A proline, set between an isoleucine and a glycine in a loop linking a helix to a strand, was the most distinctive residue of the site. The target was a bacterial ferrous iron transporter FeoA-like domain-containing protein, and the binder was a nanobody.

Target sequence: MHRLTQARTNVNLIFVSLEGGRGAMHRLTDMGLIPGERLRVLHNSGYGPVTVLIKGAKVALGHGLAAKIIVKEE

Starting nanobody: QVKLEESGGGSVQAGGSLRLSCAASGHISSDYVMGWFRQVPGKEREGVARILSEYSSTWYADSVRDRFTISQDNAKNTVYLQMNSLKLEDTAIYYCTLRQLGYGGGSSDYDVWGQGTQVTVSS

Folding the sequences together gives this model.
């Protein structure tokens, strides 16, 4: 398991959990990212927003939020 | 083929409790996500709760948070939905779902759906 900020780009990932409060989880849910959902990192500069693909949509995640997202490779 | 068998639906007064069960059978990988959707006639299905089998990570819709609890028995490939403090708005058909994770040879994106079980909350 990895933080999303440490995940490889362009591989299929599974969302496992969020290290954060209800507000952060609500934001992820609004994007369609709930436990078991697939995503892929498209771009990560290492210190800026992390761009991901979720259900065919590109979403930019702030670095702080992305650092709290726990994923695994599928 | 994976099959889902739901049970535990029925009628209850507002403020009451019900517990739904869903058992999965067939050829199932060790890594899957199970959960519940519900549908009020004339509306779209909405997610209620989900659980990852391997990590027990859970998710709840805001409308049921703190009232409903999803849990699992991995030895039986069964999930439970404990529904407490039921409201009239919880009246719906509840569907169990399962999606296998990991390599499944092609279309591993599809969810298996149960036939649904009616939950009716009355005042």
């Amino acid at each position: 398991m990895h933080r999303l900020t440490q995940a490889r780009t362009n591989v299929n990932l599974i969302f496992v959990s969020l290290e954060g409060g209800r507000g952060a989880m609500h934001r992820l849910t609004d994007m369609g990212l709930i436990p078991g959902e697939r995503l892929r990192v498209l771009h990560n500069s290492g210190y800026g927003p992390v761009t991901v693909l979720i259900k065919g949509a590109k979403v930019a995640l702030g670095h702080g939020l992305a650092a709290k997202i726990i994923v695994k490779e599928e | 083929q994976v099959k889902l068998e739901e049970s535990g639906g029925g009628s209850v007064q507002a403020g009451g409790s019900l517990r739904l069960s869903c058992a999965a059978s067939g050829h199932i990988s060790s890594d899957y996500v199970m959960g519940w959707f519900r549908q009020v006639p004339g509306k779209e299905r909405e997610g209620v709760a989900r659980i990852l089998s391997e990590y027990s990570s859970t998710w709840y819709a805001d409308s049921v948070r703190d009232r409903f609890t999803i849990s699992q028995d991995n030895a039986k490939n069964t999930v439970y939905l404990q529904m407490n403090s039921l409201k009239l708005e919880d009246t719906a058909i509840y569907y169990c779902t399962l999606r296998q994770l990991g390599y499944g040879g092609g279309s591993s994106d599809y969810d298996v759906w149960g036939q649904g079980t009616q939950v009716t909350v009355s005042s």

All structures and effects described here came from computation, and none was measured in the laboratory. Residues were numbered sequentially along each chain, not by an antibody scheme.

## Variant 1: Y55W+G102F

Tyr55 in the binder's CDR2 became tryptophan, and Gly102 in CDR3 became phenylalanine. Neither had assignable contacts, because the starting design could not be placed reliably on the target. Computed binding went down, and the start remained the current lead. The variant could not be placed either, leaving no structural explanation.

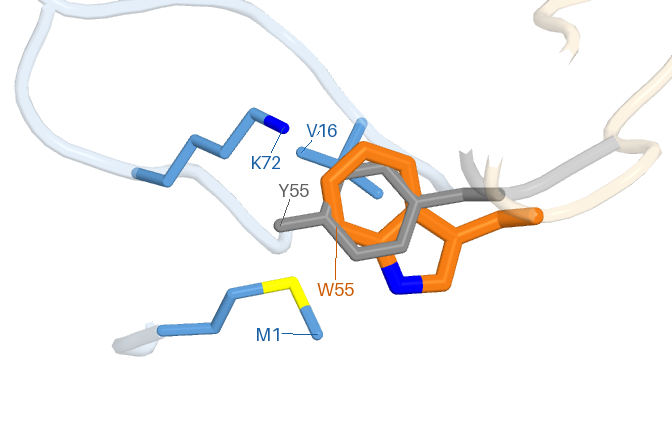
Y55W with target Met1, Val16 and Lys72, showing the old side chain in gray, the new one in orange and target residues in blue. Each close-up shows one of several predicted models, with close polar atoms joined by dashes; the description keeps to bonds found in a majority of the models.

## Variant 2: D31F

Asp31 in CDR1, also without assignable contacts, was replaced by phenylalanine. This was predicted to be beneficial, and the variant became the current lead. The model now gave a defined complex, with Phe31 against target Ile14 and Lys72. The ring probably covered the isoleucine and the lysine's hydrocarbon stem as a short carboxylate could not.

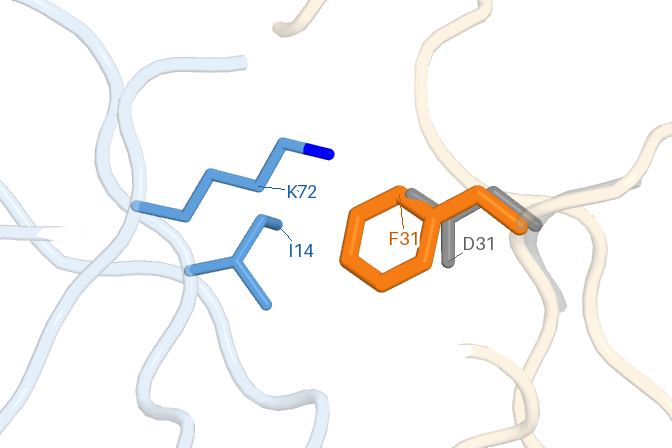
D31F with target Ile14 and Lys72.

## Variant 3: F31L+V33A

Two CDR1 side chains were made smaller: Phe31, which met target Ile14 and Lys72, and Val33, which grazed Pro35. Computed binding went up, and both substitutions were carried forward. Leu31 kept only Lys72, Ala33 brushed Gly36, and binder Arg50 gained a hydrogen bond to the Pro35 backbone. The loop may have settled closer to the binder, though this variant alone could not apportion the credit.

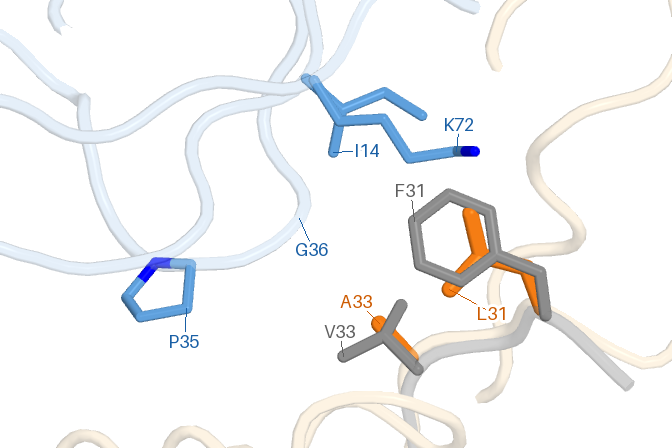
F31L+V33A with target Ile14, Pro35, Gly36 and Lys72.

## Variant 4: S57L+W59V

In CDR2, Ser57 hydrogen-bonded to the backbone of target Val16, while Trp59 lay against Met25, Thr29, Ile34 and Pro35 and hydrogen-bonded to Thr29. Replacing them with leucine and valine was expected to hurt badly, so the current lead stayed. No reliable complex remained. Both side-chain hydrogen bond donors and a broad ring were gone, and either substitution could have been responsible.

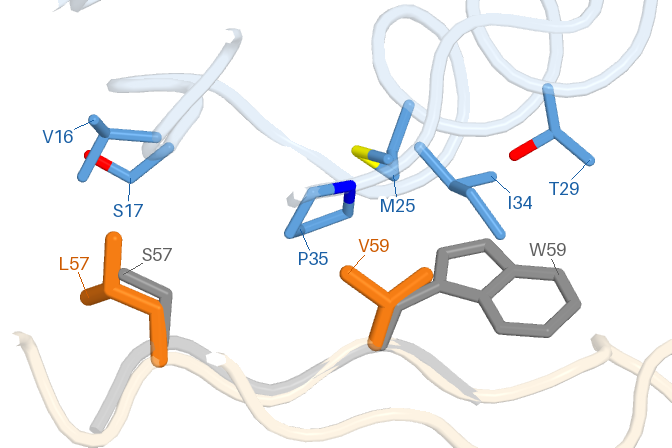
S57L+W59V laid onto the earlier design's pose, with target Val16, Ser17, Met25, Thr29, Ile34 and Pro35.

## Variant 5: L52F

Phenylalanine replaced CDR2 Leu52, which nestled against target Val16, Pro35 and Gly36. Computed binding fell sharply, and the substitution was dropped. The binding mode became uncertain, perhaps because a rigid ring could not fit the space that leucine filled.

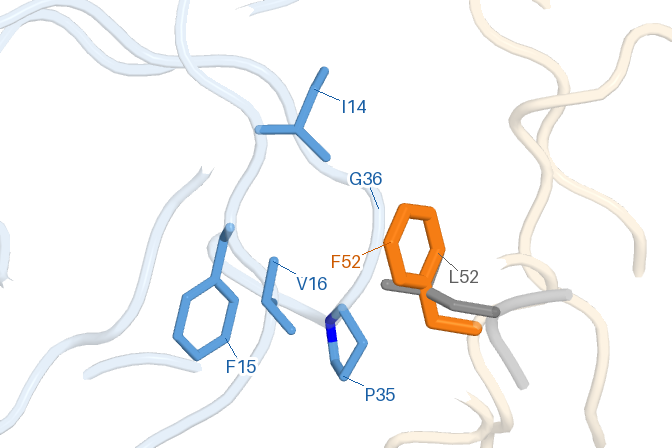
L52F with target Ile14, Phe15, Val16, Pro35 and Gly36.

## Variant 6: R50Y

Arg50 in CDR2 touched target Ile34, hydrogen-bonded to the Pro35 backbone and formed a salt bridge with Glu37. Tyrosine in its place was predicted to be strongly deleterious and was not kept. The model found no dependable placement. Tyrosine offered a hydroxyl, but probably missed the positive charge and reach that let arginine serve both backbone and carboxylate.

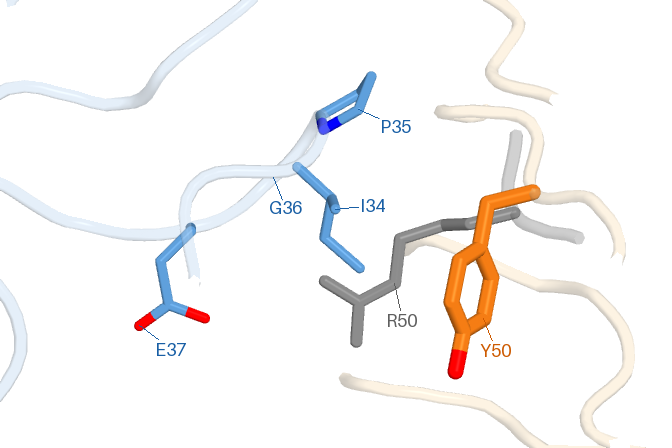
R50Y with target Ile34, Pro35, Gly36 and Glu37.

## Variant 7: S57P

Binder Ser57, the hydrogen bond partner of the target's Val16 backbone, became proline. This was expected to hurt, and the current lead was unchanged. Pro57 rested against Val16 without that bond. Binder Glu54 gained a salt bridge with Lys72, while Leu31 lost its contact with that lysine. Nonpolar contact seemed a poor exchange for the hydroxyl, although proline may also have reshaped CDR2.

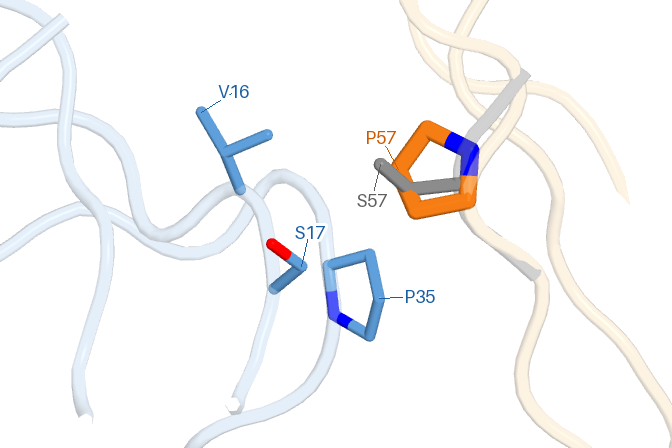
S57P with target Val16, Ser17 and Pro35.

## Variant 8: R50I+L101D

Isoleucine replaced Arg50, which engaged target Ile34, Pro35 and Glu37, and aspartate replaced CDR3 Leu101, which covered Ile14 and Gly36. Computed binding dropped steeply, and neither was retained. The complex was no longer well defined. Losing the salt bridge and putting charge on a nonpolar patch were both plausible causes.

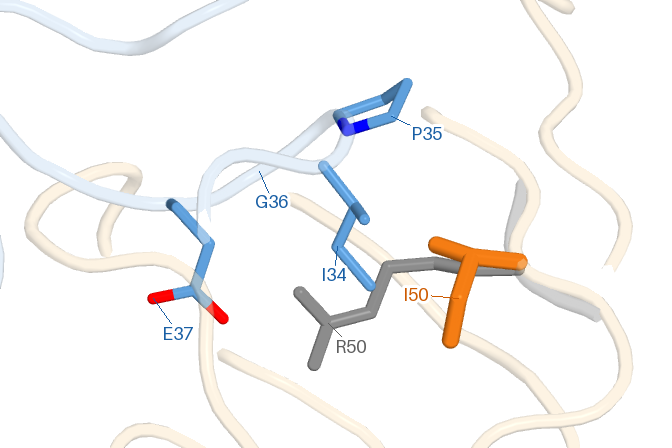
R50I laid onto the earlier design's pose, with target Ile34, Pro35, Gly36 and Glu37.

## Variant 9: L52I

Binder Leu52, in contact with target Val16, Pro35 and Gly36, was exchanged for its isomer. The prediction was strongly deleterious, so leucine stayed. Isoleucine gave no trustworthy placement despite its equal size. Together with L52F, this suggested that the position required leucine's shape, and that hydrophobicity alone was insufficient.

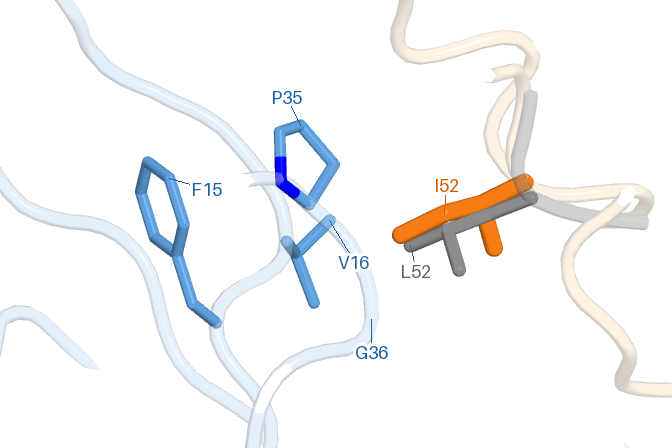
L52I with target Phe15, Val16, Pro35 and Gly36.

## Variant 10: W59M

Methionine replaced binder Trp59, which spanned target Met25, Thr29, Ile34 and Pro35. It was expected to hurt severely and was discarded. The modelled interface became unreliable. A flexible thioether presumably could supply neither the indole's flat surface nor its hydrogen bond to Thr29, and valine in variant 4 had lacked the same features.

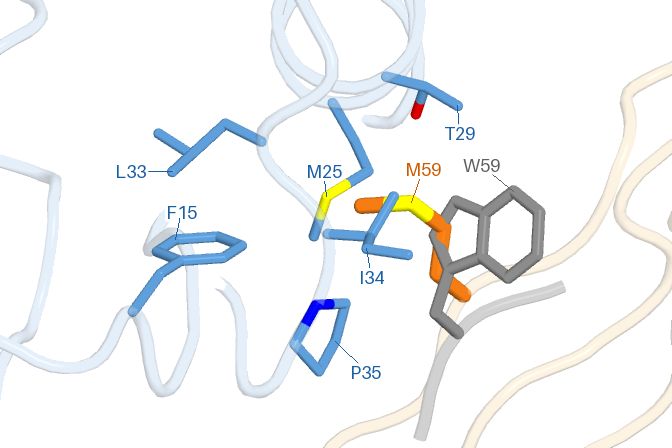
W59M with target Phe15, Met25, Thr29, Leu33, Ile34 and Pro35.

## Variant 11: L31F

Binder Leu31, which touched target Lys72, was returned to phenylalanine with Ala33 still in place. Computed binding rose, making this the current lead. Phe31 again reached Ile14 as well as Lys72, probably thanks to its larger surface. The variant differed from variant 2 only by V33A, which pointed to that substitution as the source of the gain in variant 3.

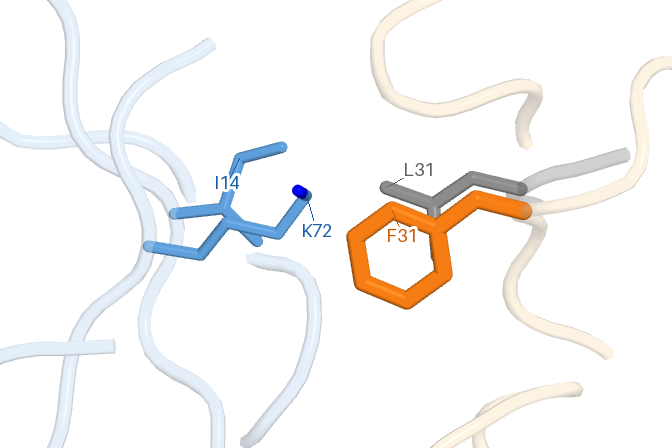
L31F with target Ile14 and Lys72.

## Variant 12: G106S

Gly106 in CDR3, which only skimmed target Arg38 and Glu74, became serine. The change was predicted to be neutral and was not adopted. Ser106 made no lasting target contact, and the salt bridge between framework Asp66 and target Arg22 disappeared. Both contacts therefore seemed peripheral.

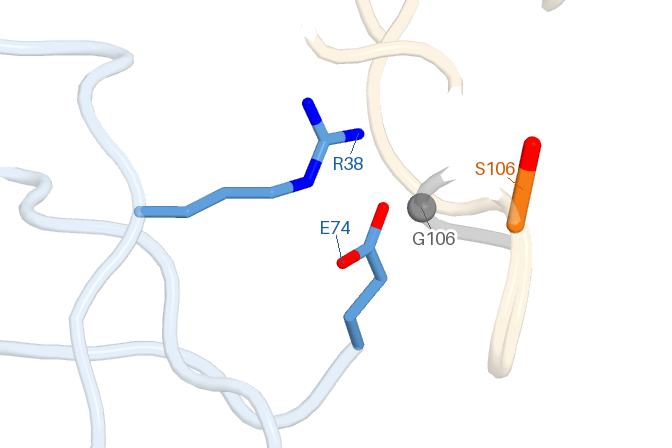
G106S with target Arg38 and Glu74.

## Variant 13: Y32N

Tyr32 in CDR1 had no persistent contact with the target and was changed to asparagine. Computed binding went far down, and the current lead stood. No reliable complex was found, a result the contacts did not explain. The ring may have supported the binder's own loops, including neighboring Phe31.

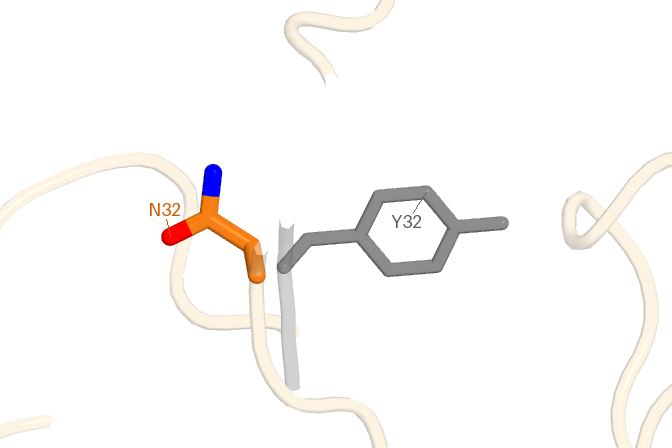
Y32N laid onto the earlier design's pose, with no target residue close enough to be drawn.

## Variant 14: Y55E

Glutamate replaced binder Tyr55, which lay against target Met1, Val16 and Lys72. This was predicted to be highly deleterious, so tyrosine was retained. Glu55 still touched Met1 and Val16, and both it and Glu54 formed salt bridges with Lys72. Those charge pairs apparently could not repay the loss of the ring and the cost of stripping water from a carboxylate beside nonpolar residues.

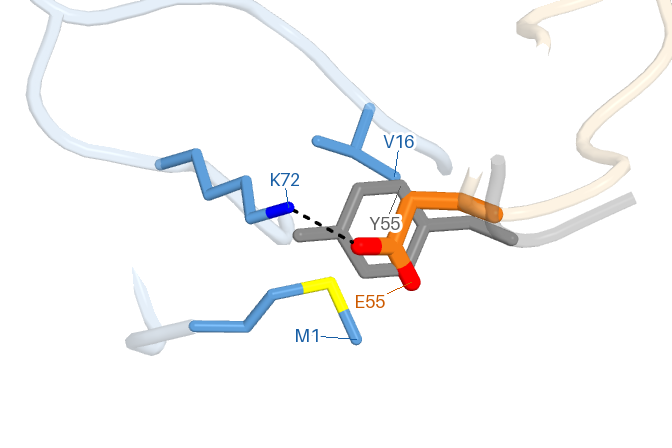
Y55E with target Met1, Val16 and Lys72.

## Variant 15: Q100F+G102S

In CDR3, Gln100 hydrogen-bonded through its backbone to target Arg38, and Gly102 lightly touched Ile14, Arg38 and Glu74. They became phenylalanine and serine. The pair was expected to hurt greatly and was set aside. The binder's placement became doubtful. Added bulk or lost glycine flexibility may have distorted the loop, but the effects could not be separated.

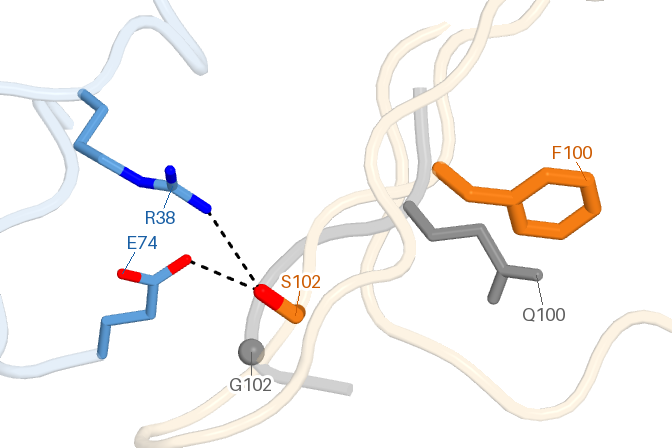
Q100F+G102S with target Arg38 and Glu74.

## Variant 16: Y110K

Lysine replaced CDR3 Tyr110, which made no sustained target contact. Computed binding was essentially unchanged, and the current lead was kept. Lys110 found no steady partner either, consistent with a position outside the interface.

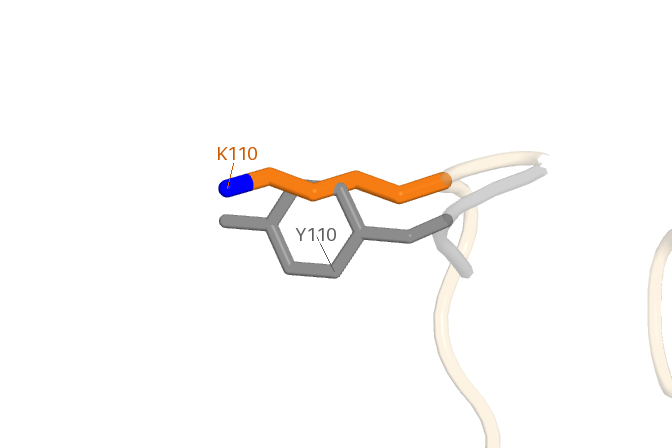
Y110K, with no target residue close enough to be drawn.

## Variant 17: F31D+S57V

Binder Phe31, against target Ile14 and Lys72, reverted to aspartate, and Ser57, bonded to the Val16 backbone, became valine. Computed binding declined steeply, and the pair was not carried forward. Asp31 formed a salt bridge with Lys72 but left Ile14, while Val57 touched Val16 and Pro35 without the hydrogen bond. Both losses echoed earlier variants, though their shares here were unknown.

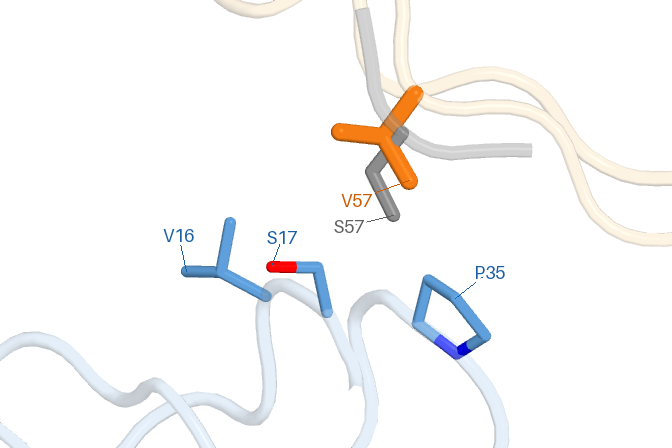
S57V with target Val16, Ser17 and Pro35.

## What the predictions favored

The best design was variant 11, which differed from the start by D31F+V33A. Its predicted binding was far better, and its interface was modelled with confidence.

Final nanobody: QVKLEESGGGSVQAGGSLRLSCAASGHISSFYAMGWFRQVPGKEREGVARILSEYSSTWYADSVRDRFTISQDNAKNTVYLQMNSLKLEDTAIYYCTLRQLGYGGGSSDYDVWGQGTQVTVSS

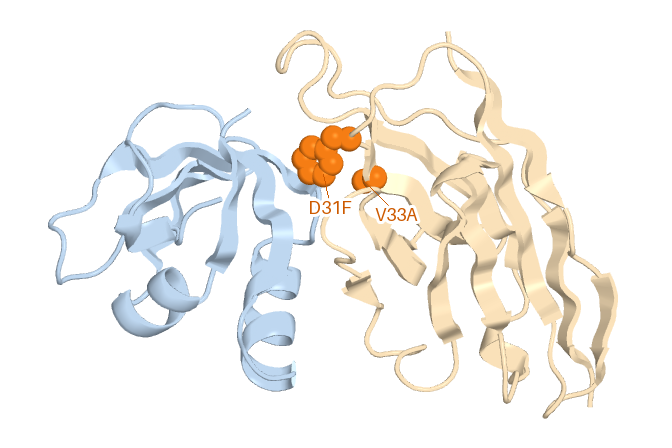
The whole final complex, with the target in pale blue, the binder in pale orange and the side chains that differ from the start as orange spheres.

The predictions favored close nonpolar coverage of the target's Ile34–Gly36 loop and nearby strand. CDR2 carried much of this, with leucine at 52 against Val16 and Pro35, tyrosine at 55 over Met1, Val16 and Lys72, and tryptophan at 59 between loop and helix. CDR1 did best with phenylalanine at 31 over Ile14 and Lys72, and a small alanine at 33.

The favored polar side chains were arginine at 50, for target Glu37 and the Pro35 backbone, and serine at 57, for the Val16 backbone. In CDR3, Leu101 covered Ile14 and Gly36, Arg99 engaged Gly36 and Glu37 despite lying near the like-charged Arg38, and Asp109 and the Gln100 backbone bonded to Arg38. Framework Asp62 met target His26, while Arg65 and Asp66 flanked Arg22. None of these CDR3 or framework residues was tested alone.

The predictions argued against trading the aromatic rings at 31 and 55 for salt bridges to Lys72, reshaping Leu52, shrinking Trp59, or removing the charge at 50 or the hydroxyl at 57. They also favored keeping Tyr32 despite its lack of steady target contact, whereas positions 106 and 110 tolerated the substitutions tried.